The target is an ABC transporter permease from Flavobacteriales, possibly a single domain of it: MLINKENITSIIPQRAPFVMIDHLLAADETGFRTEFKIASDNLFLENTVLSESALIENIAQTCAAGFGYLNSLEEGGEPKLGFIGAVTQVQVEQAAKENDLIETSVQVLSTFDTIHLVEGTARSNGKVLLTCQMKIVLA

The starting antibody Fv, numbered sequentially along each chain: VH: QVQLVQSGAEVKKPGASVKVSCKASGYTFTVYAMHWVRQAPGQGLEWMGYIYEIFSLLKYNEKFKGKATMTSDTSASTAYMELSSLRSDDTAVYYCARSAFGQLLIDYWGQGTTVTVSS VL: DIVMTQSPSTLSASVGDRVTITCKASQSIDGYLAWYQQKPGKAPKLLISDATKLESGVPSRFSGSGSGTEFTLTISSLQPDDFATYFCQQAGKKPVTFGQGTKLEIK

The predicted pose of the binder on its target:
């Protein structure tokens, strides 16, 4: 566990109720891992089912947390605003539901200046829910 | 810089409807949530709801469901709020307001639109 | 809904006074609180975000403190431009809720 739920907003710009990650489990220059429990009051739930866009946001916030954590290890580093420049190759396998634990992994495929190409996978109970590629632009 | 410019004051009779516009400039419209907030004469502020285009979210305060309809035109960077079946207690100033990225913190306000409902 | 209760409802003070305004939340909102200034006929203006963060362009005589359920806005030395109505807002849960306001009047 690198960053717990109480401190996750120290490394991402989002605040309640838009936070879509609980714990940062691992982060290095090749990838990141997070976990997130879908609470009953989550903004993206509709009839107990989490929207596909919420999983994309969860992957994006995983990137923000991972890059934010790595930047915080540098002297004078501060959280950076990360946003989606592009989302491609979206494959939806299965929906997530209220009370599911989402385990997200991100692999950094390439980096050019402030632009990072990543591949993200959201899982629950070992099953893939969604995969995609993202271009993440850090401010 | 960030500006929210609302349509002008409206005087309506009970039973009519009114649509207020809010033109945004100085930022990427879809990236930030747009809220609507009501202030009745001599009263405090009441949150009505928001549209957050990038997340495809449309959220209403339960008090205003069925009364207010919020929409947007992203190509014109303009938000709209329509009140139906107007009553005298709908008389208020209606503000559009932007929140900070990924937050409910309102950081910029429109100038307000006075809607007066009189019989 | 989280009820935000401000005190006092009206405050009379003179230029140069130190004034404090309190905002209480009906349940914890951690630090998700903002303070706004509103002058007659004008829209609210953001003064303080995240309970304590002074917004750009806001005079340093304004400060905020608190967390959880109790928050305070302080003006260290009141100026003529500060006579207005002040509102708090919780920004942590839907629906967004505001305090009822504190009118700061010249004595």
């Amino acid at each position: 566990m690198l960053i717990n739920k109480e401190n996750i907003t120290s490394i991402i710009p989002q605040r309640a109720p838009f936070v879509m990650i609980d714990h940062l489990l691992a982060a290095d220059e090749t990838g990141f891992r997070t976990e997130f429990k879908i609470a009953s009051d989550n903004l993206f739930l509709e009839n107990t089912v989490l929207s596909e866009s919420a999983l994309i946001e969860n992957i994006a916030q995983t990137c923000a947390a991972g890059f934010g954590y790595l930047n915080s290890l540098e002297e004078g580093g501060e959280p950076k605003l990360g946003f989606i420049g592009a989302v491609t190759q979206v494959q939806v396998e299965q929906a997530a539901k209220e009370n599911d634990l989402i385990e997200t992994s991100v692999q950094v495929l390439s980096t050019f200046d402030t632009i990072h190409l990543v591949e993200g996978t959201a899982r629950s109970n070992g099953k893939v829910l969604l995969t995609c590629q993202m271009k993440i632009v850090l401010a | 810089q960030v500006q929210l410019v609302q349509s002008g004051a409206e005087v309506k009779k009970p039973g009519a409807s009114v649509k207020v516009s809010c033109k945004a400039s100085g930022y990427t419209f879809t990236v930030y949530a747009m809220h609507w907030v009501r202030q009745a004469p001599g009263q405090g502020l009441e949150w009505m709801g928001y549209i957050y285009e990038i997340f495809s979210l449309l959220k209403y305060n339960e008090k205003f469901k069925g009364k207010a309809t919020m929409t947007s035109d992203t190509s014109a960077s303009t938000a709209y709020m329509e009140l139906s079946s107007l009553r005298s207690d709908d008389t208020a100033v209606y503000y559009c307001a932007r929140s900070a990225f990924g937050q409910l913190l309102i950081d910029y306000w429109g100038q307000g639109t006075t809607v007066t409902v009189s019989s | 809904d989280i009820v935000m209760t401000q005190s006092p409802s009206t405050l009379s003070a003179s230029v140069g006074d130190r004034v404090t305004i309190t905002c209480k939340a009906s349940q914890s909102i951690d630090g998700y609180l903002a303070w706004y200034q509103q002058k007659p006929g004008k829209a609210p203006k953001l003064l303080i975000s995240d309970a304590t963060k002074l917004e750009s362009g806001v005079p340093s005589r304004f400060s905020g403190s608190g967390s959880g359920t109790e928050f305070t806005l302080t003006i260290s030395s009141l100026q003529p431009d500060d006579f207005a109505t002040y509102f708090c807002q919780q920004a942590g849960k839907k629906p967004v809720t505001f305090g009822q306001g504190t009118k700061l009047e010249i004595k």

All structures and binding effects here are computed, not measured, and may be mistaken.

Light-chain G92, in CDR-L3, only grazes target A16 and P17. Is the G92L variant a stronger binder? Yes, it is predicted to be far stronger, and it becomes the template, the design that further mutations build on. The leucine also only grazes that pair, but light-chain Y32 gains a hydrogen bond to the target A16 backbone, and heavy-chain F55 now meets target F18. Replacing a flexible glycine may steady the loop and its neighbors.

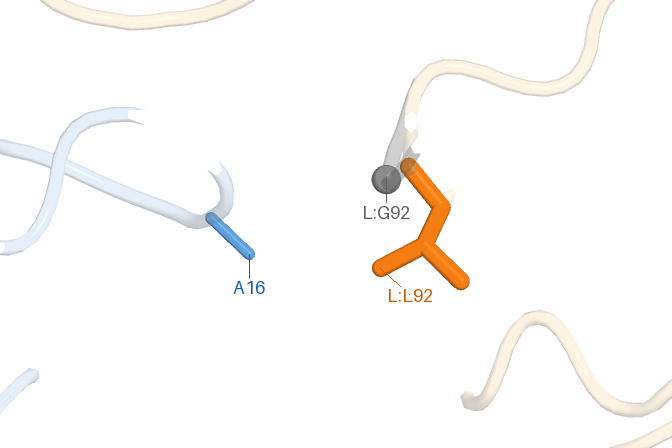
Light-chain G92L is shown with target A16, the old side chain in gray, the new one in orange and the target in blue. Each close-up shows one of several predicted models, with close polar atoms joined by dashes; the text follows the consensus of the predictions, so the two can differ.

Heavy-chain V31, in CDR-H1, has no lasting contact with the target. What effect does V31Y have on affinity? The prediction shows no discernible effect, so the template keeps valine. The tyrosine rests against target F83 and hydrogen-bonds to the I84 backbone, a reminder that added contacts need not improve a design.

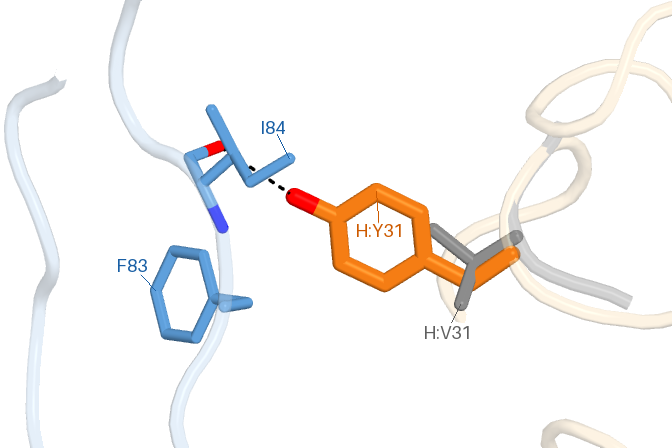
Heavy-chain V31Y is shown with target F83 and I84.

In CDR-H2, heavy-chain Y52 lies against target F18, and heavy-chain L57 against target L43 and F44. Y52G+L57Y: keep or toss? Toss, as predicted binding worsens greatly. The glycine makes no steady contact, the new tyrosine holds only F44, and heavy-chain F55 loses target F18 and F44, although heavy-chain V31 reaches target F83. The hydrophobic cluster probably loosens, but neither mutation can be blamed alone.

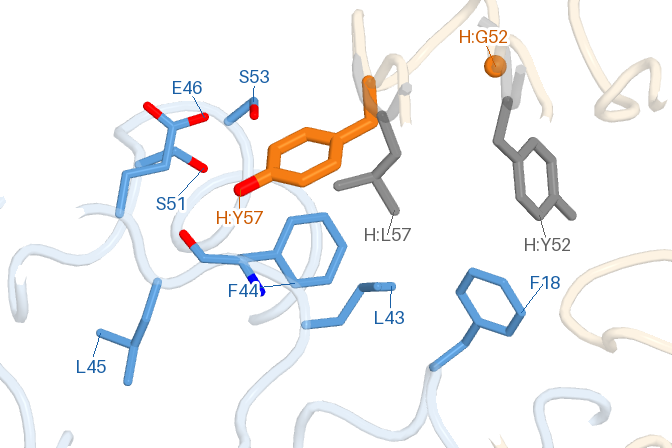
Heavy-chain Y52G+L57Y is shown with target residues including F18, L43 and F44.

Heavy-chain L57 still touches target L43 and F44 in the template. Should L57I be avoided? Yes, predicted binding drops, and leucine stays. Isoleucine touches the same pair, but heavy-chain K59 loses its hydrogen bond to the target L43 backbone. Branching closer to the main chain may shift this stretch of CDR-H2.

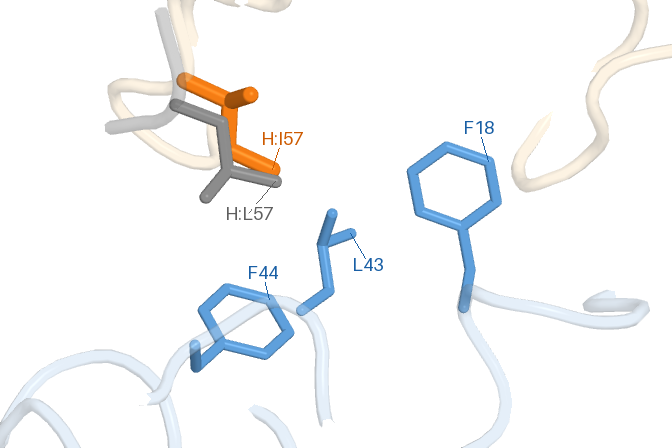
Heavy-chain L57I is shown with target F18, L43 and F44.

Heavy-chain Y50, in CDR-H2, lightly brushes target F18 and L43. Does Y50R improve recognition of the target? No, modelled recognition is far worse, and tyrosine stays. The variant cannot be placed reliably on the target, so its contacts are unknown. A positive charge plausibly suits these nonpolar neighbors poorly.

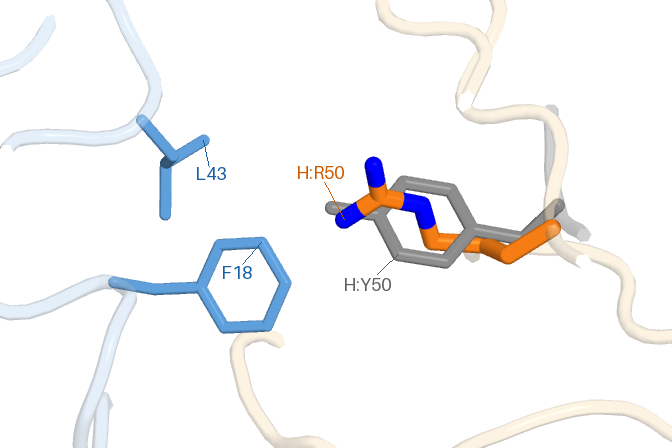
Heavy-chain Y50R is shown with target F18 and L43.

Light-chain Y32, in CDR-L1, lies along target R15 and A16 and hydrogen-bonds to the A16 backbone. Is the Y32E variant a stronger binder? No, it is predicted to be much weaker and is dropped. Glutamate could in principle pair with arginine, yet it scarcely reaches R15. A new hydrogen bond from heavy-chain Q103 to the target P13 backbone apparently cannot replace the tyrosine's contacts.

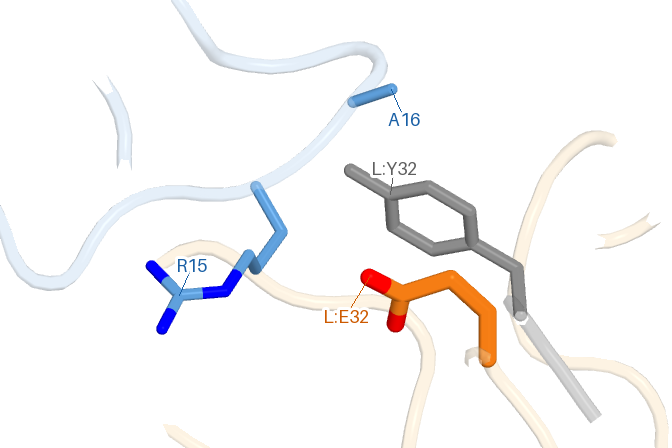
Light-chain Y32E is shown with target R15 and A16.

Heavy-chain L104, in CDR-H3, covers target P17 and F18, while light-chain Y32 holds target R15 and A16. How does L104N+Y32L affect affinity? Computed affinity falls sharply, and the template is unchanged. No dependable binding arrangement emerges. Asparagine brings polarity to a nonpolar patch and leucine lacks tyrosine's hydroxyl, but this round cannot separate their effects.

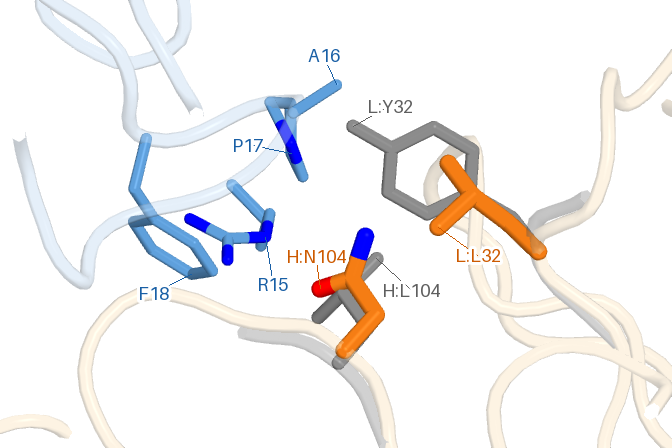
Heavy-chain L104N and light-chain Y32L are overlaid on the template's pose, with target R15, A16, P17 and F18.

Heavy-chain F55, in CDR-H2, presses against target F18, F44 and E57. F55L: keep or toss? Keep, since predicted binding improves greatly, and this variant becomes the template. Leucine retains those partners, and its backbone hydrogen-bonds to target S53. A smaller hydrophobic side chain may fit more comfortably beside the two target rings.

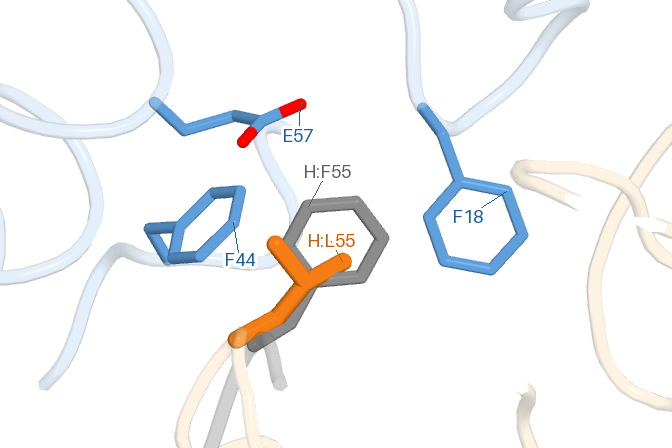
Heavy-chain F55L is shown with target F18, F44 and E57.

Heavy-chain F101, in CDR-H3, sits against target P13 and Q14. Should F101L be avoided? Yes, binding is expected to drop, so phenylalanine remains. Leucine keeps P13 but loses Q14, suggesting that a broad ring covers this surface better.

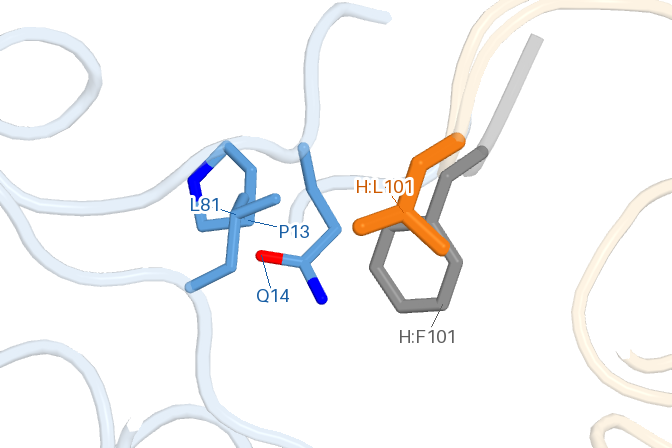
Heavy-chain F101L is shown with target P13, Q14 and L81.

Heavy-chain G102, in CDR-H3, shares a backbone-to-backbone hydrogen bond with target R15. Does G102D confer better recognition? No, predicted recognition worsens severely, and glycine stays. The modelled placement is too uncertain to reveal contacts. Such a close approach between backbones probably leaves little room for a side chain.

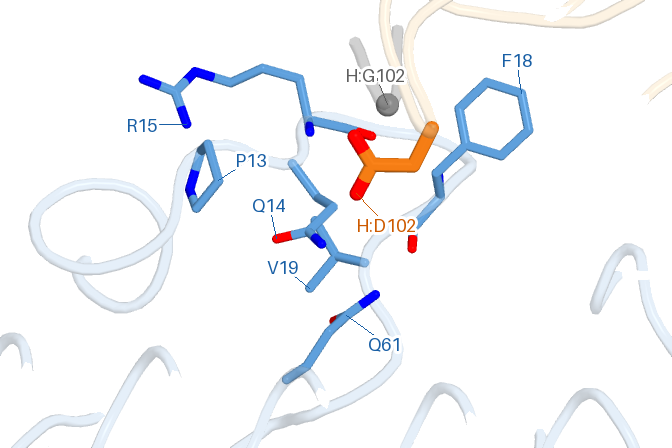
Heavy-chain G102D is overlaid on the template's pose, with target residues including Q14, R15 and F18.

Heavy-chain L57 now touches target F18 as well as L43 and F44. Is the L57W variant a stronger binder? No, it is computed to be far weaker and is set aside. It yields no trustworthy pose. Tryptophan may be too bulky for a site that seems sensitive even to isoleucine's change of shape.

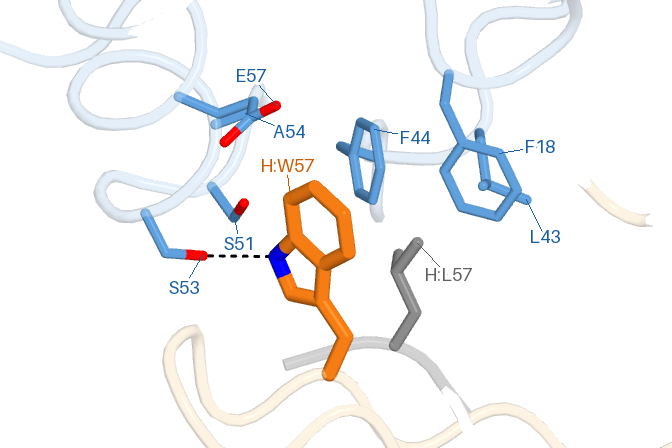
Heavy-chain L57W is shown with target residues including F18, L43 and F44.

Heavy-chain L104 rests on target P17 and F18. What does L104W do to affinity? Predicted affinity decreases steeply, so leucine remains. Tryptophan keeps both partners and adds target L43, but heavy-chain Y50 and L57 lose target F18, and heavy-chain K59 no longer leans on L43. The large ring appears to crowd out its neighbors.

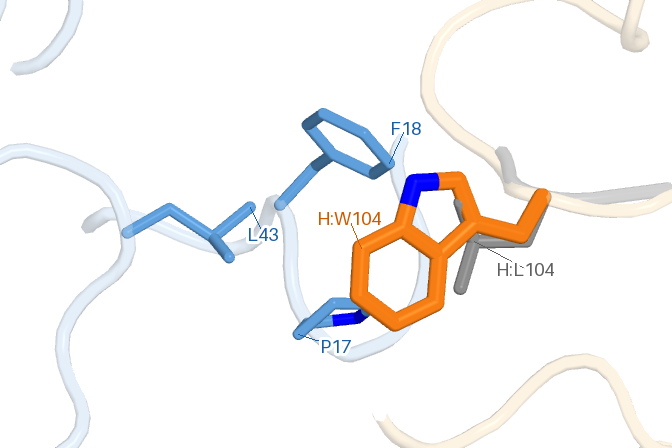
Heavy-chain L104W is shown with target P17, F18 and L43.

Heavy-chain V31 still lacks a steady partner, while light-chain K94, in CDR-L3, touches target L43. V31Y+K94E: keep or toss? Keep, because predicted binding improves, and both mutations enter the template. The tyrosine again meets target F83 and hydrogen-bonds to the I84 backbone, the glutamate stays against L43, and heavy-chain F101 trades target Q14 for F83. V31Y alone is neutral on an earlier template and K94E is untested alone, so the gain could come from either or both.

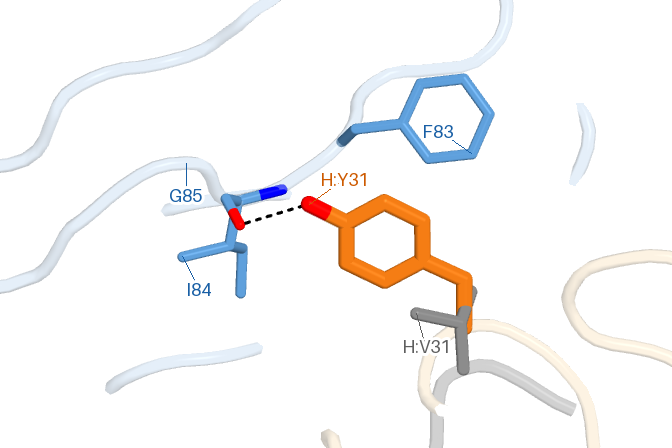
Heavy-chain V31Y is shown with target F83, I84 and G85.

Heavy-chain G102 bonds to the target R15 backbone, and light-chain L92 skims target A16 and P17. Should G102Y+L92F be avoided? Yes, modelled binding drops sharply, and neither mutation is kept. The tyrosine preserves the backbone bond, touches target Q14, F18 and E57, and hydrogen-bonds to E57, while the phenylalanine settles on A16. These contacts do not explain the loss, though either larger side chain might strain the fit.

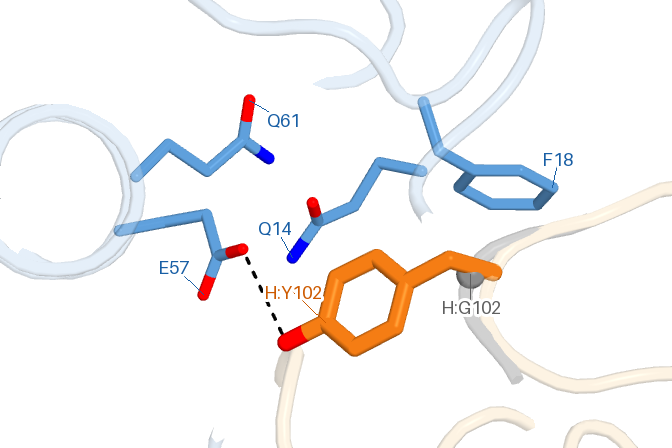
Heavy-chain G102Y is shown with target Q14, F18, E57 and Q61.

Heavy-chain L104 continues to cover target P17 and F18. Does L104Q improve recognition? No, recognition is predicted to be far worse, and the template stands. No reliable pose is found. A polar amide is probably a poor substitute for leucine against these two nonpolar rings.

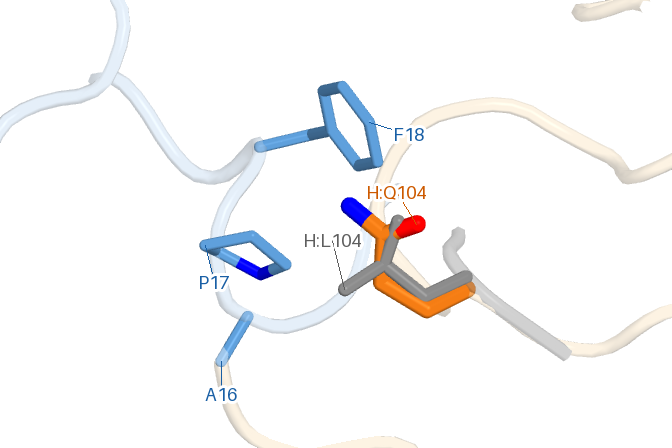
Heavy-chain L104Q is overlaid on the template's pose, with target A16, P17 and F18.

Heavy-chain L55 contacts target F18, F44 and E57, and its backbone hydrogen-bonds to target S53. Is the L55F variant a stronger binder? No, it is predicted to be much weaker, so leucine stays. Phenylalanine keeps all those contacts, while heavy-chain F101 shifts from target F83 back to Q14. Because the S53 bond survives, leucine's advantage more likely lies in size and shape.

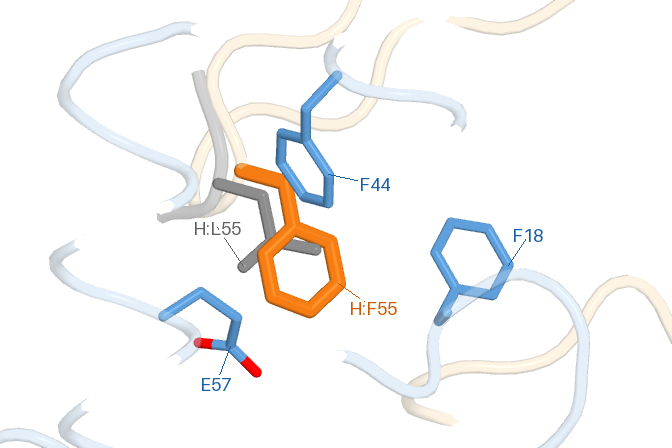
Heavy-chain L55F is shown with target F18, F44 and E57.

The best design of the series carries heavy-chain V31Y+F55L and light-chain G92L+K94E, and is predicted to bind far better than the start, with a confidently modelled interface: VH: QVQLVQSGAEVKKPGASVKVSCKASGYTFTYYAMHWVRQAPGQGLEWMGYIYEILSLLKYNEKFKGKATMTSDTSASTAYMELSSLRSDDTAVYYCARSAFGQLLIDYWGQGTTVTVSS VL: DIVMTQSPSTLSASVGDRVTITCKASQSIDGYLAWYQQKPGKAPKLLISDATKLESGVPSRFSGSGSGTEFTLTISSLQPDDFATYFCQQALKEPVTFGQGTKLEIK

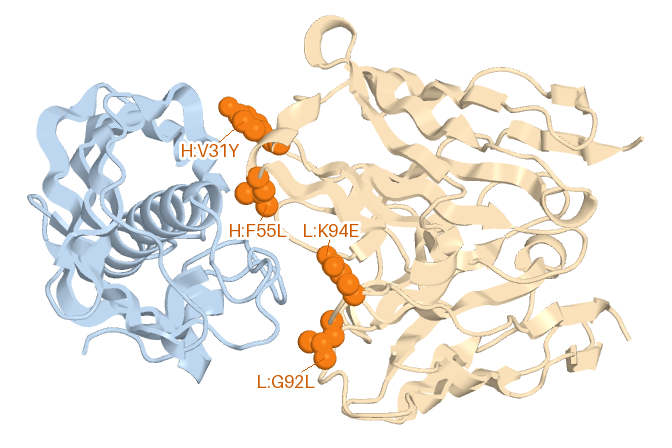
The whole final complex shows the target in pale blue and the binder in pale orange, with side chains that differ from the start as orange spheres.

Against this target, the predictions favor closely fitted hydrophobic side chains around its P17, F18, L43 and F44. That means leucines at heavy-chain 55, 57 and 104, with heavy-chain Y50 and Y52 against F18 and heavy-chain K59 bonding to the L43 backbone. Along the target loop from P13 to A16, they favor an aromatic ring at heavy-chain 101, glycine at heavy-chain 102 for the backbone bond, and tyrosine at light-chain 32. Leucine is preferred to glycine at light-chain 92 despite little direct contact, and heavy-chain Y31 with light-chain E94 is favored as a pair.

The predictions argue against charge at heavy-chain 50 and 102 or light-chain 32, and against a polar side chain at heavy-chain 104. They also disfavor aromatic bulk at heavy-chain 55, 57 and 104, and even isoleucine at 57. A good fit appears to matter more here than extra contacts.